# Fitting a nanobody to a helical face of a Leptospira nucleotidyltransferase domain protein

A helical surface that mixes hydrophobic and aromatic side chains with acidic and other polar ones sets a binder two tasks: cover the nonpolar patches, and leave the polar groups with either a partner or access to water. The site on this Leptospira nucleotidyltransferase domain protein is such a surface, and the binder is a nanobody (VHH). All structures and outcomes here are computed, and none is measured in an assay.

Target sequence: MFPLSKNQILTQLKDDKAILSHFGVAQIGLFGSFVRDESNENSDIDILVEFLPEQKTFRNYMDLKIYLEDSFHRKIDLVIKDSLKVRIKDQILSEAVYAA

Starting nanobody: EVQLQASGGGLVQAGGSLRLSCAASRSLSSLLAMGWYRQAPGKQRELVASITLRGLAVYPDSVKGRFAISRDNAENTVYLQMNSLKPEDTAVYYCNTRDFSLRNFWGQGTQVTVSS

A model of the two together, with the target as the first chain:
Amino acid sequence: MFPLSKNQILTQLKDDKAILSHFGVAQIGLFGSFVRDESNENSDIDILVEFLPEQKTFRNYMDLKIYLEDSFHRKIDLVIKDSLKVRIKDQILSEAVYAA
Amino acid sequence: EVQLQASGGGLVQAGGSLRLSCAASRSLSSLLAMGWYRQAPGKQRELVASITLRGLAVYPDSVKGRFAISRDNAENTVYLQMNSLKPEDTAVYYCNTRDFSLRNFWGQGTQVTVSS
Repeated sequence: MFPLSKNQILTQLKDDKAILSHFGVAQIGLFGSFVRDESNENSDIDILVEFLPEQKTFRNYMDLKIYLEDSFHRKIDLVIKDSLKVRIKDQILSEAVYAA
Repeated sequence: EVQLQASGGGLVQAGGSLRLSCAASRSLSSLLAMGWYRQAPGKQRELVASITLRGLAVYPDSVKGRFAISRDNAENTVYLQMNSLKPEDTAVYYCNTRDFSLRNFWGQGTQVTVSS
């Protein structure tokens, strides 16, 4: 079983840009253990998302989360950029790697 | 290794319907997602429909409301029902899947031609 990598995740998010736009995604990136090279086979994938104006809805958030979980067969910690507390926000943004 | 066999293309008049099939060589439960893409001459390959393990279907605006993707786990087959076809839908249609290692597998294309 090949482990899931940072580059595989980012490549898939890039390739799925049209699909992500369906959910109202403006920007999407990876942070946490996968970016820090601390992930293992059981690690959750930490995803940072920014939605287009008027597209930050419960439906879009939940459908995006389901899509990503199914795409990677992993639990997704889906975090909305604007919902982050100020102190934590700076730390997450400093390490986040965005899909082009 | 996953092999995909696409079929069901053909010539149809505008306003008509076609149903494409994509048979997989492995159980659909062992694959992450199935999708349909199309490529017209001189254009890049573009997403037409995707369906996830849990049955979430996703479509671009250009086909939303006209195309429907579905899966049949018992037949290891994914379908694309295409209604209200337009000349702009003319393309070679490819099915695609990903395994749990995120490797992409593509089927042979099937030609869809929509005459005006």

Numbering is sequential along each chain and follows no antibody scheme. Each candidate is made from the running best and compared with it, beginning with the starting nanobody, which has no reliable placement on the target.

## CDR2 and CDR3 along the target's N-terminal region

Introducing valine in place of Ser50, in CDR2, is predicted to raise binding. The nanobody now takes a defined position, with Val50 against the target's Ile19, a nonpolar neighbour that probably suits valine better than a hydroxyl. This candidate becomes the running best.

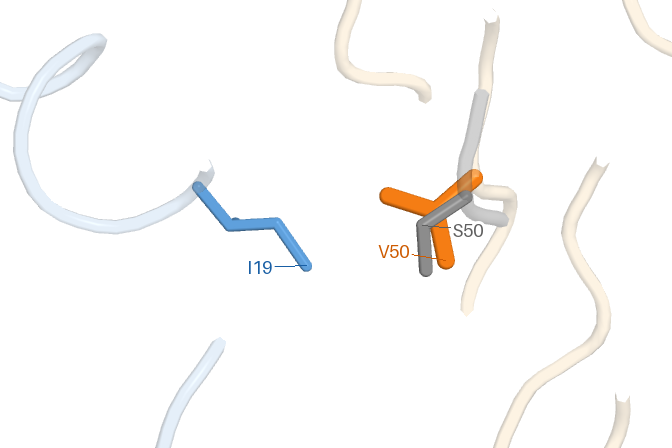
Valine (orange) in place of Ser50 (gray), with the target's Ile19 (blue). Dashes in these pictures mark polar contacts in a single prediction; the text follows the consensus of the predictions, so the two can differ.

The predicted outcome for histidine in place of Leu102, in CDR3, is a loss of binding. Leucine rests against the target's Leu4, Gln8 and Phe72, whereas the histidine candidate cannot be placed reliably. A polar ring may suit this largely hydrophobic patch poorly. Leu102 stays.

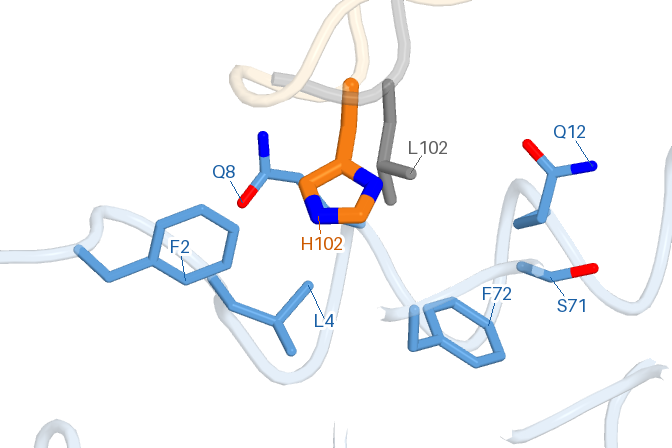
Histidine in place of Leu102, with target residues including Leu4, Gln8 and Phe72.

For tryptophan in place of Arg98, also in CDR3, the computed verdict is a severely impaired binder. Arginine forms a salt bridge with the target's Asp16 and hydrogen bonds to its Gln12 and Tyr67. With tryptophan no dependable complex emerges, perhaps because a rigid, uncharged ring fits badly among these polar groups. Arg98 is retained.

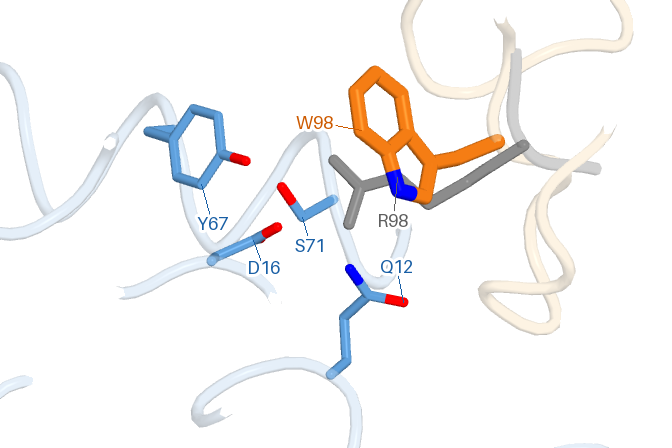
Tryptophan in place of Arg98, laid onto the earlier pose, with the target's Gln12, Asp16, Tyr67 and Ser71.

Pairing isoleucine in place of Tyr59, in CDR2, with arginine in place of Ser101, in CDR3, gives a predicted gain over the running best. Position 59 trades a backbone hydrogen bond to the target's His22 for a glancing contact. Where Ser101 only brushes the target's Met1 and Gln8, Arg101 lies against its Phe2 and makes a backbone hydrogen bond to Gln8. The binder's Phe100 also meets Phe2. The added CDR3 contacts may explain the gain, but neither swap is tested alone. Both carry forward.

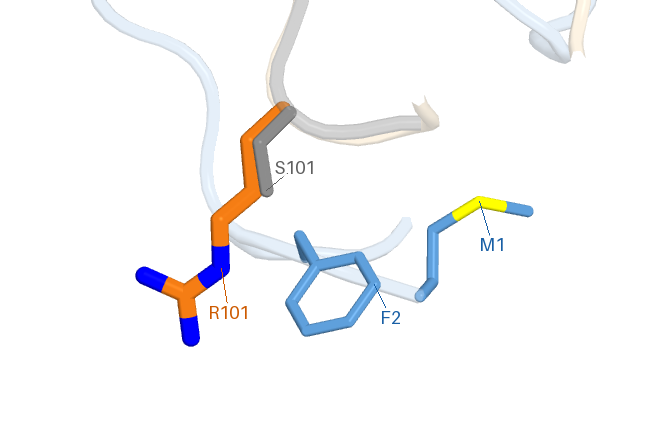
Arginine in place of Ser101, with the target's Met1 and Phe2.

Modelled binding, given tyrosine in place of Arg98, drops sharply. Arginine's links to the target's Gln12, Asp16 and Tyr67 give way to an uncertain placement, again suggesting that an uncharged aromatic ring is a poor match here. The swap is dropped.

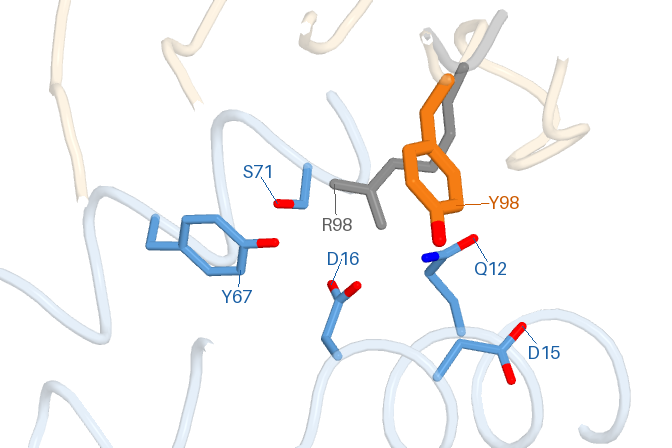
Tyrosine in place of Arg98, laid onto the earlier pose, with target residues including Gln12, Asp16 and Tyr67.

## The loops around the target's Asp70 and Asp16

Introducing lysine in place of Leu53 and asparagine in place of Arg54, both in CDR2, is expected to leave binding about the same. Arg54's salt bridges to the target's Glu69 and Asp70 disappear, but Asn54 hydrogen bonds to Asp70. Lys53 adds hydrogen bonds to the target's Asp70 and His73, which leucine only grazes. The new bonds may offset the lost charge pairs, and the running best is unchanged.

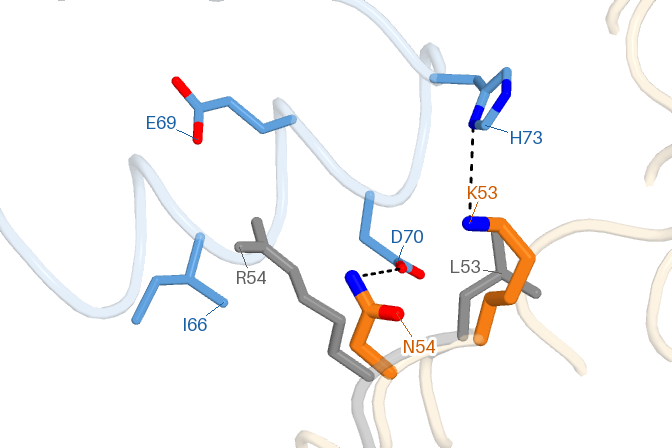
Lysine in place of Leu53 and asparagine in place of Arg54, with the target's Ile66, Glu69, Asp70 and His73.

The predicted outcome for methionine in place of Ile59, leucine in place of Arg98 and phenylalanine in place of Leu102 is a large loss. The candidate has no settled position. Ile59 has little contact to lose, so removing Arg98's polar bonds or crowding Leu102's patch seems the likelier cause, though the effects cannot be separated. None of the swaps is kept.

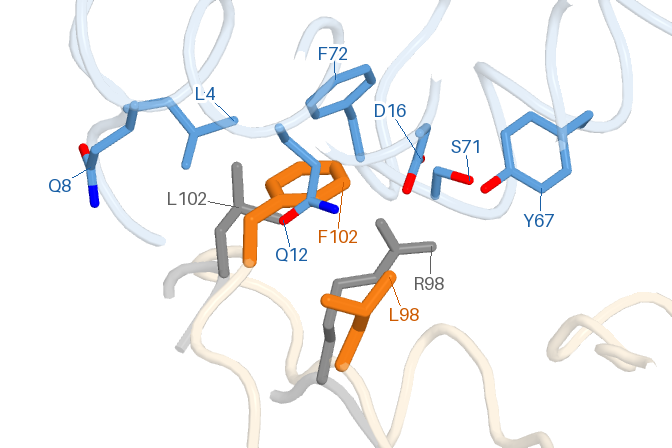
Leucine in place of Arg98 and phenylalanine in place of Leu102, laid onto the earlier pose, with target residues including Leu4, Asp16 and Phe72.

With lysine in place of Arg98, the computed result is near parity with the running best. Lysine lies along the target's Gln12 and hydrogen bonds to it, but lacks arginine's bonds to Asp16 and Tyr67. The binder's framework Leu47 also loses contact with the target's Ala18. The salt bridge therefore looks dispensable, provided the side chain remains long, flexible and positive. Arginine stays.

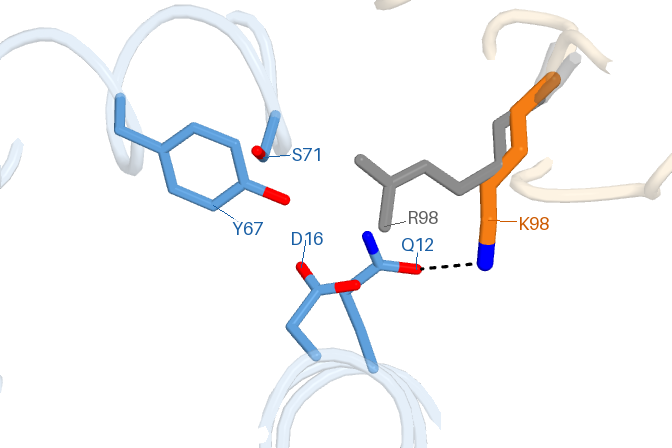
Lysine in place of Arg98, with the target's Gln12, Asp16, Tyr67 and Ser71.

## CDR1 and CDR2 along the target's Tyr67 helix

Predicted binding, given phenylalanine in place of Leu32 in CDR1, drops. Leucine sits against the target's His73, while the ring meets Asp70 and Ser71 instead, and the binder's Leu56 loses contact with the target's Ile66. The larger side chain may shift how the loops sit on the helix. Leu32 remains.

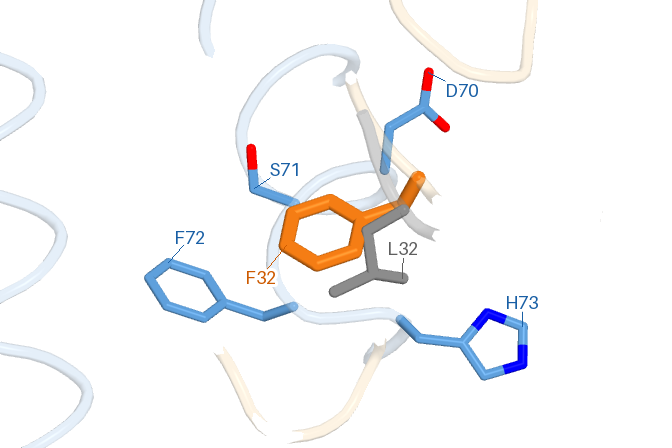
Phenylalanine in place of Leu32, with the target's Asp70, Ser71, Phe72 and His73.

Introducing isoleucine in place of neighbouring Ala33 is predicted to raise binding. Alanine makes no consistent contact, whereas isoleucine reaches the target's Tyr67. The added nonpolar contact apparently outweighs two losses: Arg54's backbone hydrogen bond to the target's Asp70, and Leu56's contact with the target's Asp63. Ile33 joins the running best.

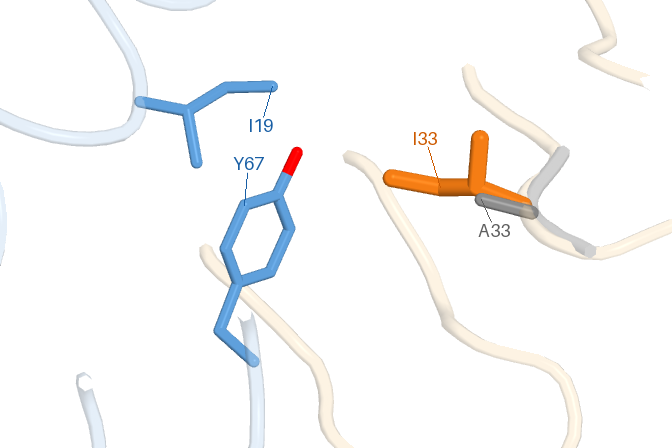
Isoleucine in place of Ala33, with the target's Ile19 and Tyr67.

The modelled outcome for phenylalanine in place of Leu31 in CDR1, with tyrosine in place of Leu56 and leucine in place of Ala57 in CDR2, is a gain. Tyr56 keeps leucine's contacts with the target's Ile66 and Tyr67, and also lies against Asp63 and hydrogen bonds to it. Positions 31 and 57 make no lasting contact before or after. Elsewhere, the binder's Arg98 gains a hydrogen bond to Tyr67, while its Leu47 and Val50 lose close contact with the target's Ala18 and Ile19, respectively. Tyr56 offers the most visible explanation, but the gain belongs to the set, and all three swaps carry forward.

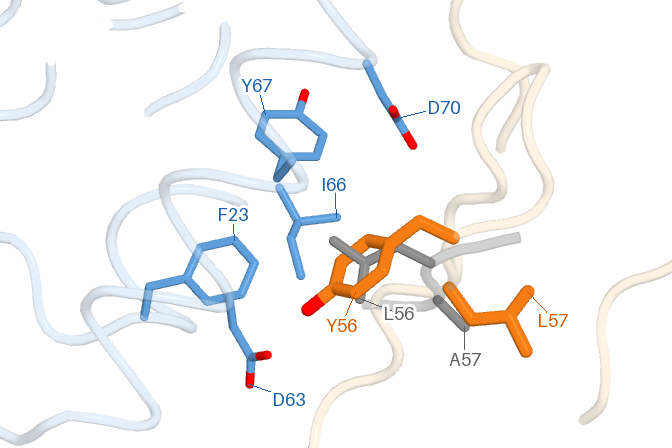
Tyrosine in place of Leu56 and leucine in place of Ala57, with target residues including Asp63, Ile66 and Tyr67.

## The surface around the target's Phe72 and Ile19

For tryptophan in place of Val50 together with tyrosine in place of Leu102, the predicted verdict is a much weaker binder. In the running best, Val50 lightly touches the target's Ile19 and Tyr67, and Leu102 nestles among the target's Leu4, Gln8, Gln12 and Phe72. The candidate cannot be positioned with confidence, and either ring might be too bulky. Neither is kept.

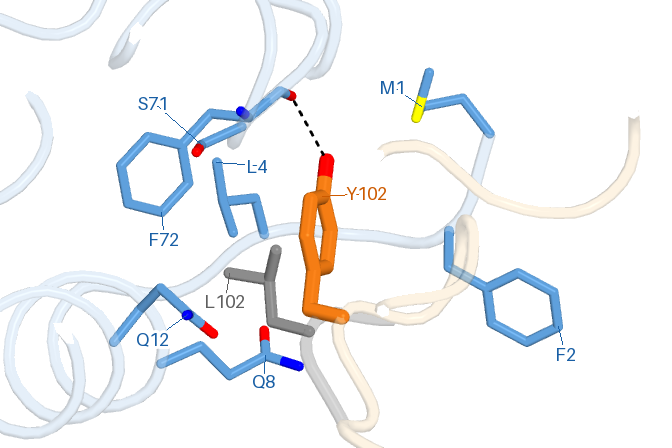
Tyrosine in place of Leu102, with target residues including Leu4, Gln8, Gln12 and Phe72.

With glutamine in place of Leu32, the computed result is a large loss relative to the running best. Leucine now leans on the target's Phe72 and His73, while glutamine only skims the stretch from Asp70 to His73. Together with the phenylalanine result, this suggests that both nonpolar character and shape matter here. Leucine stays.

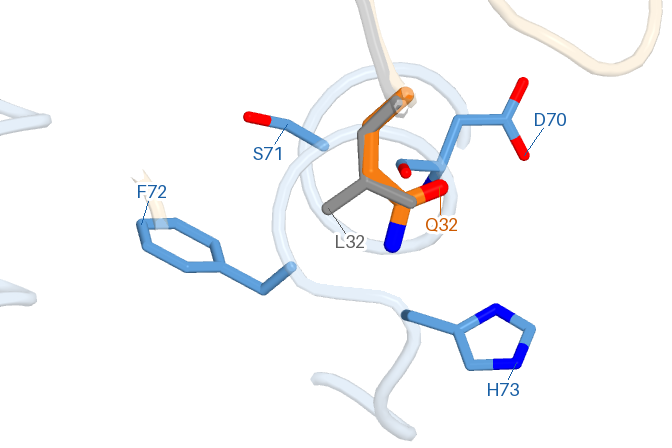
Glutamine in place of Leu32, with the target's Asp70, Ser71, Phe72 and His73.

Expected binding, given arginine in place of Leu32, aspartate in place of Tyr56 and isoleucine in place of Leu102, drops steeply. All three original side chains sit closely against the target, and the candidate has no trustworthy placement. Charge at a nonpolar contact, repulsion from the target's Asp63 and altered branching could each contribute. The set is discarded.

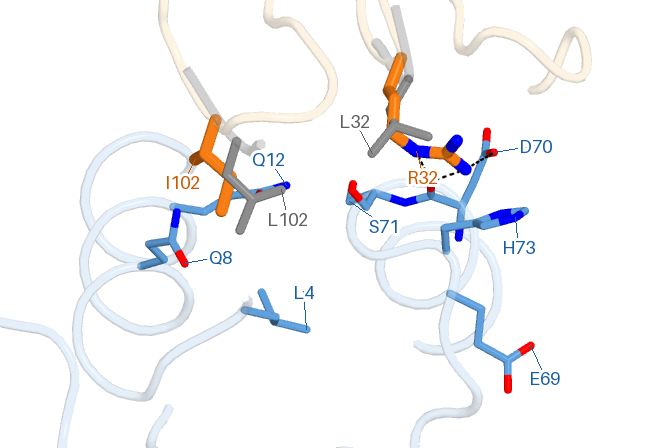
Arginine in place of Leu32 and isoleucine in place of Leu102, with target residues including Leu4, Gln8, Asp70 and His73.

Introducing tyrosine in place of Ile33 is predicted to lower binding. Isoleucine fits against the target's Tyr67 and Ser71, whereas tyrosine only grazes its Ile19, and the binder's Arg98 loses its hydrogen bond to Tyr67. The space seems to suit something larger than alanine but smaller than tyrosine. Ile33 is retained.

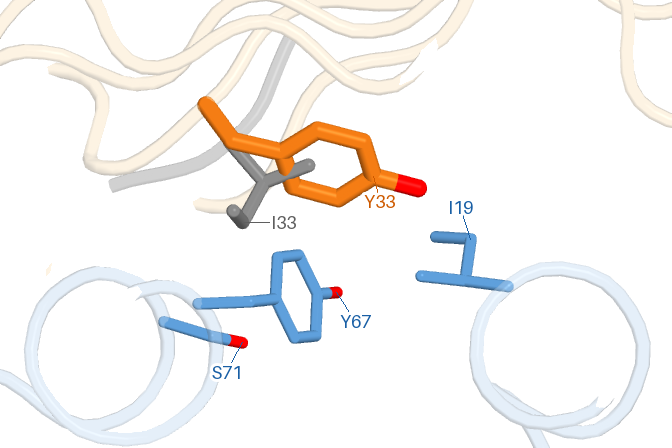
Tyrosine in place of Ile33, with the target's Ile19, Tyr67 and Ser71.

The predicted outcome for tyrosine in place of Thr52, in CDR2, is a large loss. Threonine tucks against the target's Tyr67 and Asp70 and hydrogen bonds to the latter. With tyrosine the complex is no longer well defined, plausibly because the ring cannot fit so close to the helix. Thr52 stays.

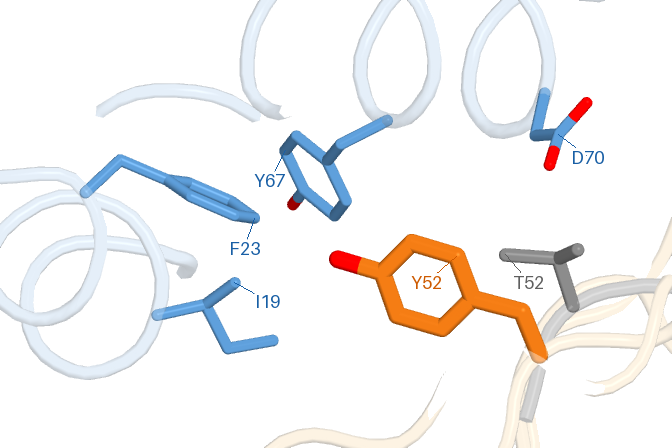
Tyrosine in place of Thr52, with the target's Ile19, Phe23, Tyr67 and Asp70.

## The whole interface

The best design overall carries Phe31, Ile33, Val50, Tyr56, Leu57, Ile59 and Arg101. Its interface is modelled with confidence, and it is predicted to bind far better than the starting nanobody.

Final sequence: EVQLQASGGGLVQAGGSLRLSCAASRSLSSFLIMGWYRQAPGKQRELVAVITLRGYLVIPDSVKGRFAISRDNAENTVYLQMNSLKPEDTAVYYCNTRDFRLRNFWGQGTQVTVSS

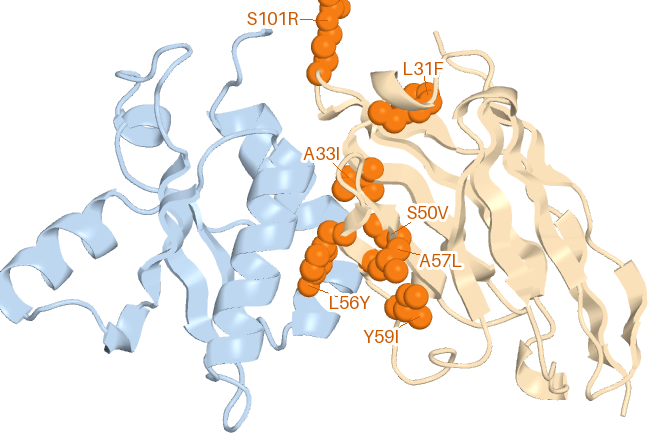
The final complex, with the target pale blue, the binder pale orange and the side chains that differ from the start as orange spheres.

The predictions favor medium-sized aliphatic side chains on this target's nonpolar patches: the binder's Leu32 against Phe72 and His73, its Ile33 against Tyr67, and its Leu102 against Leu4 and Phe72. Valine is preferred to serine at binder position 50, although in the final model it is the binder's Leu47 and Val58 that cover the target's Ile19.

On the polar patches, they favor a long, positive side chain at binder position 98, near the target's Gln12 and Asp16, and a compact hydrogen bonding one such as threonine at 52, beside the target's Asp70. The binder's Tyr56 and Arg101 extend the interface to the target's Asp63 and Phe2, though each is supported only in combination with other swaps. Binder positions 53 and 54 appear to tolerate a different polar pairing.

The swaps to avoid, on these predictions, are aromatic rings at binder positions 32, 33, 52 and 98, glutamine at 32 and histidine at 102. Larger rings at 50 and 102 are also suspect, but appear only alongside other changes.